The nanobody covers a patch of a bacterial sulfur carrier protein where a strand runs beside the end of a helix. The strand offers backbone hydrogen-bonding groups, glutamates and a tryptophan, while the helix and adjoining loops add a histidine and several nonpolar side chains.

Target sequence: MSEQEKVKVVLRRQEWEVEPGMTAKQLLQHLGLNPQSYLVTVNGELVSEDTRLQPGDFVRLVAVISGGRD

Starting nanobody: QVQLVESGGGSVQAGGSLRLSCAASGSTSSIKVMGWFRQAPGKEREGVAALASDGLITYYANSVKGRFTVSLDNAKNTVYLQMNSLKPEDTALYYCAANTRPPAFMDDPEKYDYWGQGTQVTVSA

Predicted structure:
């Protein structure tokens, strides 16, 4: 019998523990964040919104800045 | 309208444990986040731990990670705070709070719509 390791999620200085199994898109939706406004990295690699989060993953969310690039 | 009632506070020696409970009643179906804040004399109210109502997302302040556990019993609309390895600096008035919108920041007291009366926790050396 083993314990399920949580997913650690970071946005700027904010940090959460999240149950594994949801997708990156579902994570953003649960946090109340617009999926089109954030990039998701898992263990340092950019992932698609359909990527499922696994036990022990480290997830960083990065806001997409618009209007300043043009 | 939501009512929050805390219980479980008290006095304990350093290294001890306490379990706080917060029962929610009223229009509880709209609650998205429940959590715990604390305020020591002369200090600002700070977030301690919080949990999304679906149980999938949890927040802990750095000062309590590994020592405190927040959990939720949805059947009873009750959130718990298990406090282990208590230290004198944990002495504070502990408040239960609830929010009806999922906040990006669960530690921000201005995001919470409902508050309990507070329960005192005192940890002696």
């Amino acid at each position: 019998m083993s314990e399920q390791e949580k997913v650690k999620v970071v946005l700027r200085r904010q940090e959460w523990e999240v149950e594994p199994g949801m997708t990156a898109k579902q994570l953003l939706q649960h946090l109340g964040l617009n999926p089109q406004s954030y990039l998701v990295t898992v263990n340092g690699e950019l992932v698609s919104e359909d990527t499922r989060l696994q036990p022990g993953d480290f997830v960083r969310l990065v806001a997409v800045i618009s209007g300043g690039r043009d | 309208q939501v009512q929050l009632v805390e219980s479980g506070g008290g006095s304990v020696q350093a290294g001890g444990s306490l379990r706080l409970s917060c029962a929610a009643s009223g229009s509880t179906s709209s609650i998205k986040v429940m959590g715990w804040f604390r305020q020591a004399p002369g200090k600002e109210r700070e977030g301690v731990a919080a949990l999304a109502s679906d149980g999938l997302i949890t927040y802990y302040a750095n000062s309590v990670k590994g020592r405190f556990t927040v959990s939720l019993d949805n059947a009873k609309n009750t959130v718990y705070l298990q406090m282990n390895s208590l230290k004198p600096e944990d002495t504070a008035l502990y408040y239960c709070a609830a929010n009806t919108r999922p906040p990006a920041f669960m530690d921000d007291p201005e995001k919470y719509d409902y508050w309990g009366q507070g329960t005192q926790v005192t940890v002696s050396a």

All structures and binding outcomes here are computational estimates, and none has been measured. Numbering runs sequentially along each chain, without an antibody scheme. Every residue mentioned from 52 upward is the nanobody's, and lower numbers are the target's.

At the start, CDR2 lies along the strand, with L56 and T58 pairing backbone to backbone with target E19 and E17. I57 packs against W16, V18, H30 and L31, and D54 hydrogen bonds to H30. In the framework, Y60 rests on E17 and K65 forms a salt bridge with E15. CDR3 reaches G32 through P102, and Q14 through F105 and D107. Each candidate is made from the baseline, meaning the best design so far, which is initially this one.

## Candidate 1

Let's talk about D54Y, I57A and F105M. Together they are predicted to hurt binding badly, and no reliable pose emerges. Alanine is too short to fill I57's place among target W16, V18, H30 and L31, a plausible cost. But the residues contacting H30 and Q14 change too, so the blame can't be assigned.

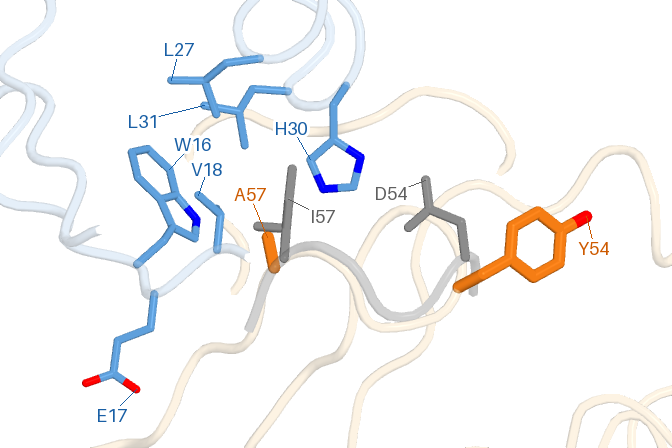
I57A and D54Y near target W16, V18, H30 and L31, with old side chains in gray, new ones in orange and target residues in blue. Throughout, dashed lines are the polar contacts of just the one model drawn; only those that persist from model to model count as bonds in the text.

## Candidate 2

The G55S, F105M variant is built from the same baseline and is predicted to be a far weaker binder. Its placement is uncertain. G55 only grazes target E19, but glycine allows backbone angles that CDR2 may need. Methionine also replaces the ring that lay against Q14, and either change could matter.

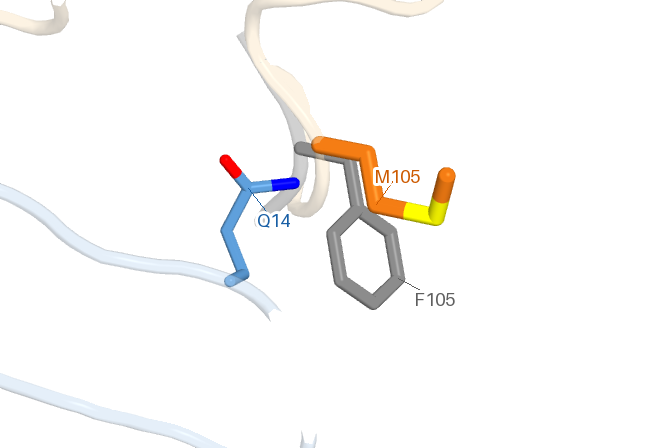
F105M beside target Q14, with the variant laid onto the earlier design's pose.

## Candidate 3

My guess from the modelling is that A104Q with F105Q strengthens binding. A104 only brushed the target, whereas Q104 hydrogen bonds to the backbone of L31. Position 105 trades packing on Q14 for a hydrogen bond from its own backbone, and the P103 backbone gains one to W16. CDR3 seems to settle into a better polar fit, and both mutations enter the baseline.

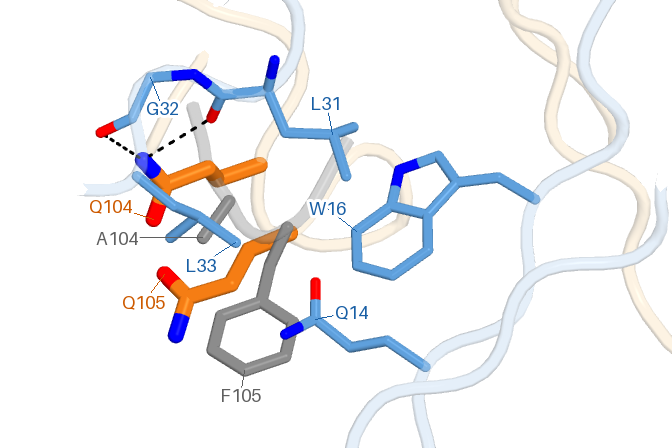
A104Q and F105Q near target Q14, W16 and L31.

## Candidate 4

Next come D54I, L56I and Y59K, which lower predicted binding. Isoleucine cannot make D54's hydrogen bond to target H30. I56 keeps the backbone pairing with E19 but stops packing on E19 and M22, and I57 loses V18. New hydrogen bonds from S53 to H30 and from K59 to the E15 backbone apparently don't make up for the looser fit.

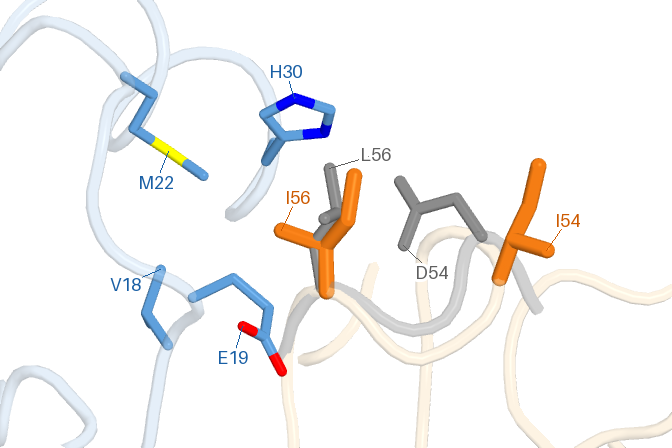
L56I and D54I near target V18, E19, M22 and H30.

## Candidate 5

The variant with T58N, Q104L and M106W comes out far weaker in the prediction. It has no trustworthy pose, so explanations are tentative. T58 bonded to the target E17 backbone through both its backbone and its hydroxyl, a geometry asparagine may not match. Leucine cannot make Q104's side-chain bond to L31, and tryptophan adds bulk beside W16.

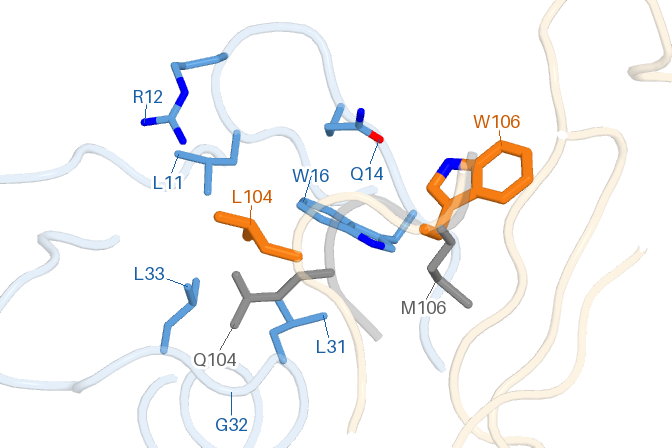
Q104L and M106W near target Q14, W16, L31 and L33.

## Candidate 6

I expect D54H with Q104F to weaken binding sharply. H54 keeps a hydrogen bond to target H30 and also packs against it. F104 gives up the bond to the L31 backbone for packing on L31 and L33. Those contacts look reasonable and don't explain so large a drop, though a rigid ring at 104 may fit awkwardly.

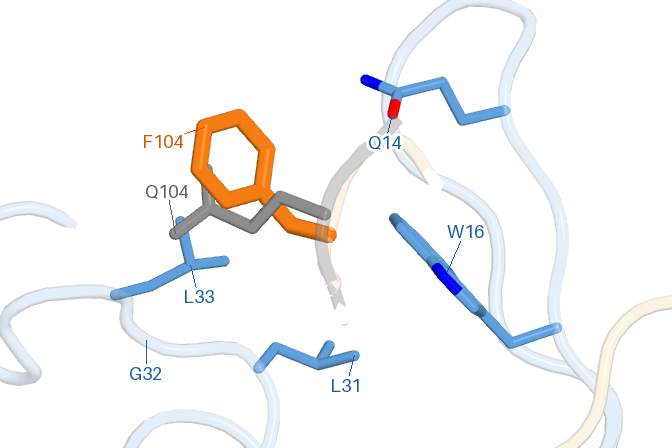
Q104F near target W16, L31 and L33.

## Candidate 7

Take D54Y and T58D. They are predicted to do serious harm to binding, leaving no dependable pose. Aspartate at 58 removes the hydroxyl that bonded to the target E17 backbone and brings a negative charge near that glutamate. Tyrosine at 54 may also be too large for D54's spot beside H30.

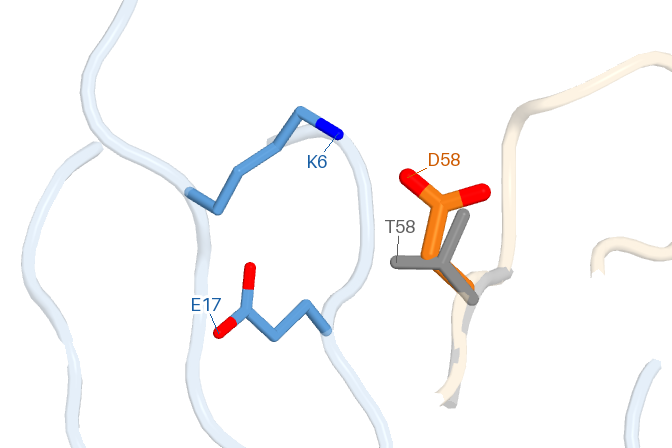
T58D near target K6 and E17.

## Candidate 8

Built on the baseline, the I57F, Y59A, Q104F variant is a much weaker predicted binder. The model cannot place it with confidence. Phenylalanine is nonpolar like I57, but its flat ring may not fit between target W16, V18, H30 and L31. Y59 only skimmed E15, while Q104F again removes the amide that bonded to L31.

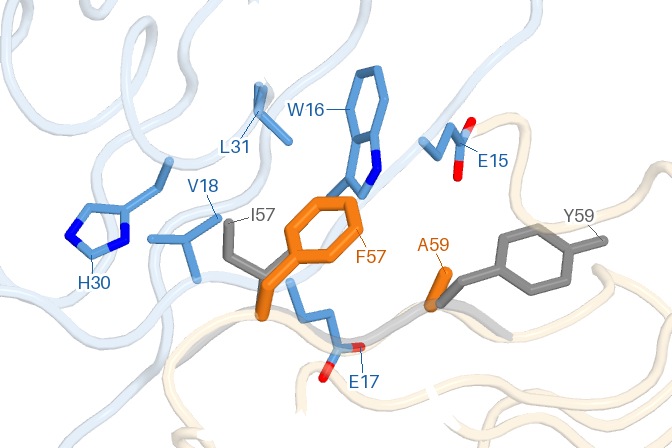
I57F and Y59A near target E15, W16, V18, H30 and L31, with the variant laid onto the earlier design's pose.

## Candidate 9

My reading of the prediction is that L56G, P103D and Q105K greatly weaken binding. No convincing pose is found. Glycine removes the side chain covering target E19 and M22 and may loosen the backbone pairing. In CDR3, a charge replaces the proline packed on H30 and L31, and another appears at the position that bonded to Q14.

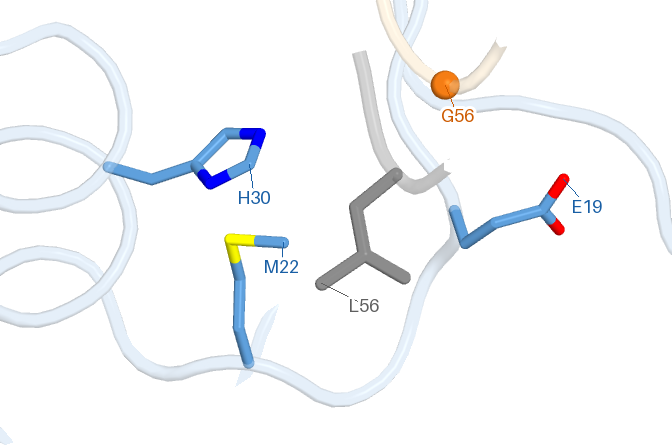
L56G near target E19, M22 and H30.

## Candidate 10

Now consider G55K, P102F and P103I, which are predicted to hurt binding a great deal. K55, like the glycine, hardly reaches target E19. F102 packs on L31 where proline met G32, and I103 loses P103's contacts with W16, H30 and L31. L56 gains packing on H30 and the Q104 backbone bonds to W16, but replacing a glycine and both prolines may disturb the loops too much.

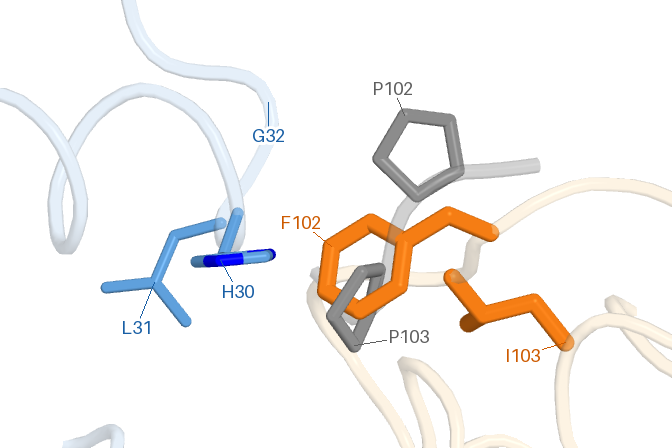
P102F and P103I near target H30, L31 and G32.

## Candidate 11

The A52N, T100L, P103S variant is predicted to bind more strongly than the baseline. Where A52 had no steady contact, N52 hydrogen bonds to the backbone of target H30, a natural role for an amide at a helix end. L100 makes no lasting contact, and S103 touches the target only lightly.

CDR3 also resettles. Q104 and M106 now pack on W16, Q104 bonds to L31 through its backbone instead of its side chain, and Q105 loses its bond to Q14. No single mutation can claim the gain, and all three join the baseline.

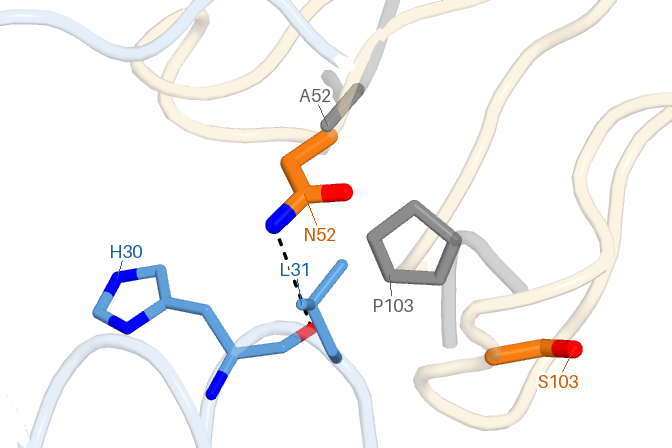
P103S and A52N near target H30 and L31.

## Candidate 12

My guess is that G55S with L56G makes predicted binding much weaker. Each has appeared in a candidate without a reliable pose, and this one lacks it too. Moving the glycine along by one position may distort CDR2, and it strips away the leucine that covered target E19 and M22.

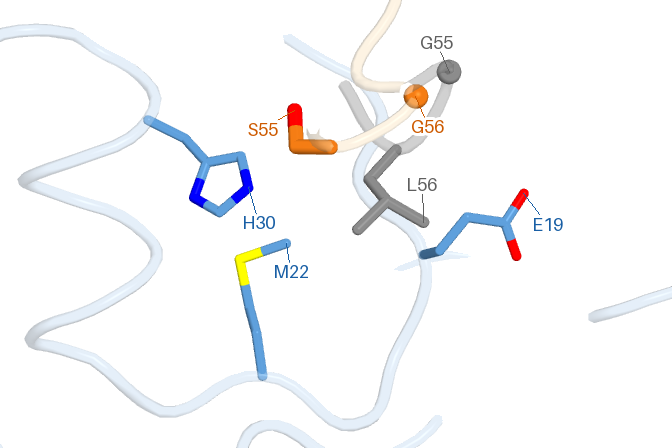
L56G and G55S near target E19, M22 and H30, with the variant laid onto the earlier design's pose.

## Candidate 13

Let's look at I57M and T58D. Predicted binding falls steeply, and the pose is unresolved. Methionine keeps the nonpolar character of I57 but lacks its branching, which may matter against target W16, V18, H30 and L31. Aspartate again replaces the hydroxyl beside E17, so methionine is not tested on its own.

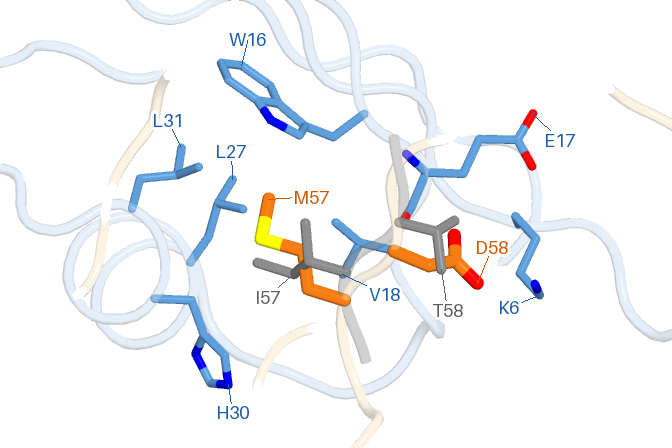
I57M and T58D near target W16, E17, V18, H30 and L31.

## Candidate 14

The L56T, S103N variant is a weaker binder than the baseline in the model. T56 still pairs with and packs on target E19, but it no longer reaches M22. N103 remains peripheral, much like serine. As with L56I, a side chain branched close to the backbone misses M22, which suggests that reach matters here.

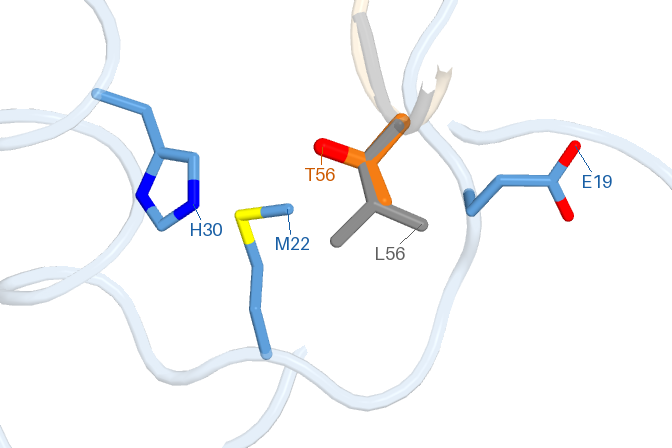
L56T near target E19, M22 and H30.

## Candidate 15

I expect N99L with E110G to strengthen binding. Neither position touches the target steadily before or after, so contacts don't explain the gain. The mutations might change how CDR3 sits, or removing a negative charge might help near a glutamate-rich strand. Both are carried forward.

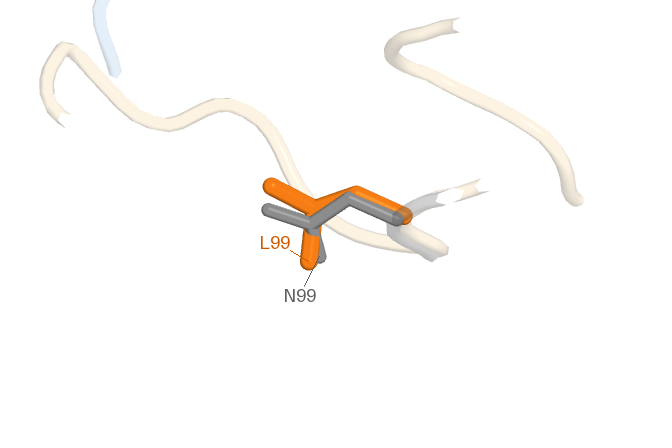
N99L, with no target residue close enough to be drawn.

## Candidate 16

Here we have D54T, Q104V and D107F, which leave predicted binding about the same. T54 loses the hydrogen bond to target H30, and F107 loses the one to Q14. V104 keeps Q104's backbone bond to Q14 and its packing on W16, L31 and L33, though not the bond to L31. Y59 now packs along Q14, E15 and W16, perhaps offsetting the losses. The baseline stays.

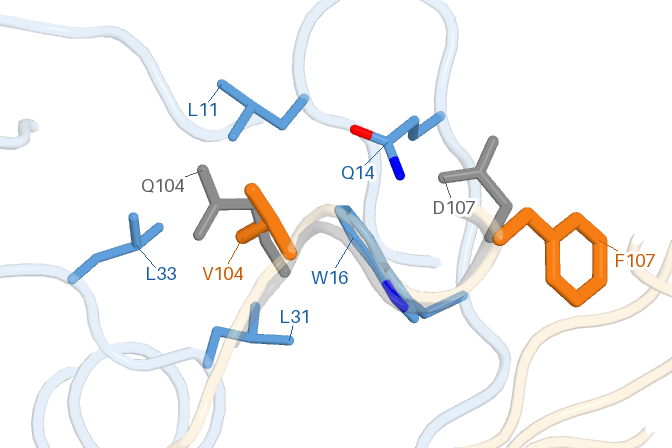
Q104V and D107F near target Q14, W16, L31 and L33.

## Candidate 17

The N52L, L99T variant is predicted to be far weaker than the baseline. Leucine packs on target H30 but cannot hydrogen bond to its backbone as N52 did. Position 99 stays out of contact. The lost bond is the visible explanation, although reshaping CDR3 through position 99 could contribute.

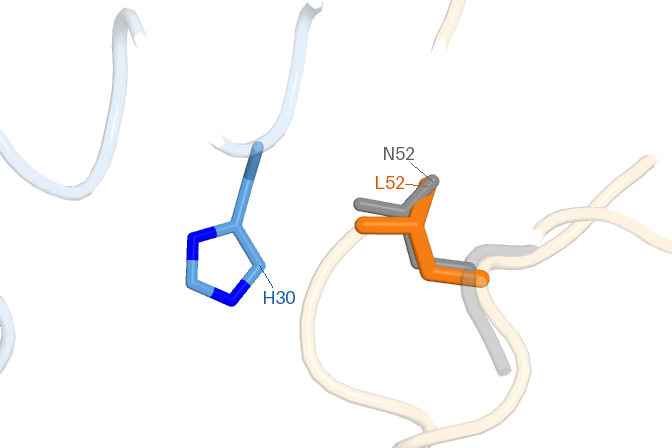
N52L beside target H30.

## Candidate 18

My guess from the model is that I57Y, Y59F and P102L weaken binding severely. No credible pose results. Y59 and P102 were only lightly in touch with the target, so suspicion falls on I57Y, which puts a large ring and a hydroxyl into the snug site by W16, V18, H30 and L31.

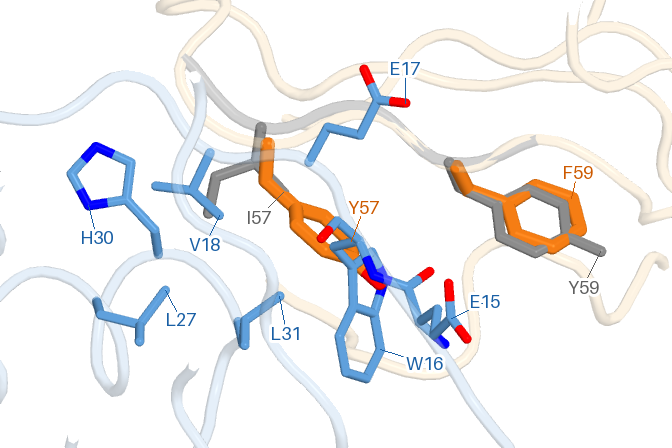
I57Y and Y59F near target E15, W16, V18, H30 and L31, with the variant laid onto the earlier design's pose.

## Candidate 19

Let's talk about L56Y, T58S and P102Y. They make little difference to predicted binding. Y56 preserves the backbone pairing and the packing on target E19 and M22, and serine's hydroxyl keeps the bond to the E17 backbone. Y102 gains packing on H30 and I57 on M22, while Q104 loses L33. The main CDR2 interactions survive, and the baseline is unchanged.

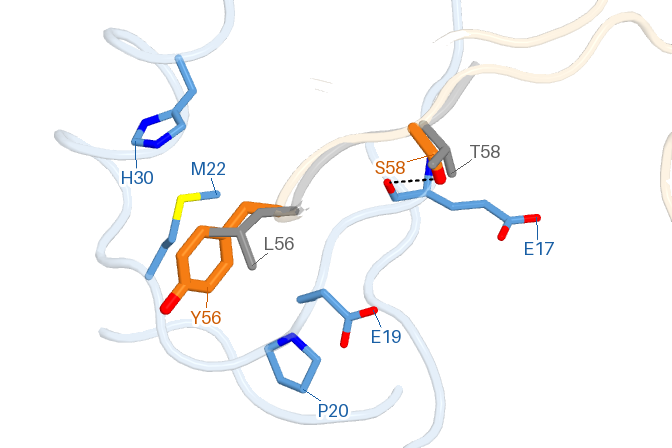
L56Y and T58S near target E17, E19, M22 and H30.

## What this target wants

The best design is candidate 15, carrying A52N, N99L, T100L, P103S, A104Q, F105Q and E110G. It is predicted to bind far better than the start, with a confidently modelled interface.

Final nanobody: QVQLVESGGGSVQAGGSLRLSCAASGSTSSIKVMGWFRQAPGKEREGVAALNSDGLITYYANSVKGRFTVSLDNAKNTVYLQMNSLKPEDTALYYCAALLRPSQQMDDPGKYDYWGQGTQVTVSA

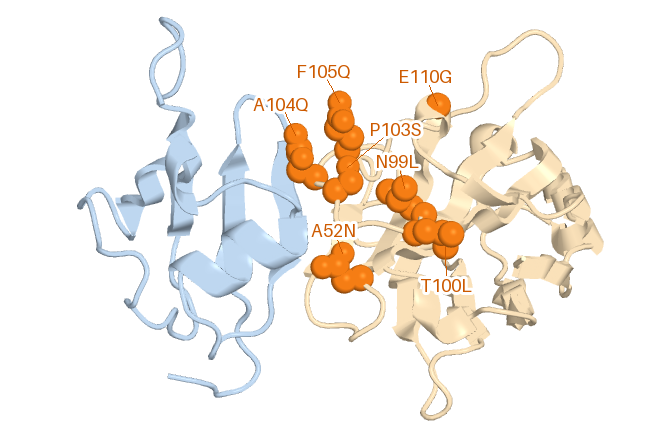
The whole final complex, with the target in pale blue, the binder in pale orange and side chains that differ from the start as orange spheres.

The predictions favor a CDR2 that pairs its backbone with target E17 and E19. Position 56 wants a side chain that reaches M22, such as leucine or tyrosine, and 58 a small hydroxyl, threonine or serine. Isoleucine at 57 fills the site formed by W16, V18, H30 and L31. Around H30, asparagine at 52 bonds to the backbone, and D54 adds a hydrogen bond that seems more negotiable. Framework Y60 and K65 support the strand at E17 and E15.

In CDR3, the predictions favor a medium-sized residue at 104, glutamine or possibly valine, packed against W16, L31 and L33 with its backbone bonded to Q14. M106 adds packing on W16, while D107's bond to Q14 appears replaceable.

The changes to avoid are those that accompany predicted losses: replacing G55 or I57, glycine or short-reaching branched residues at 56, aspartate or asparagine at 58, leucine at 52, tyrosine at 54 and phenylalanine at 104. All were tested alongside other mutations, so these are patterns rather than isolated effects.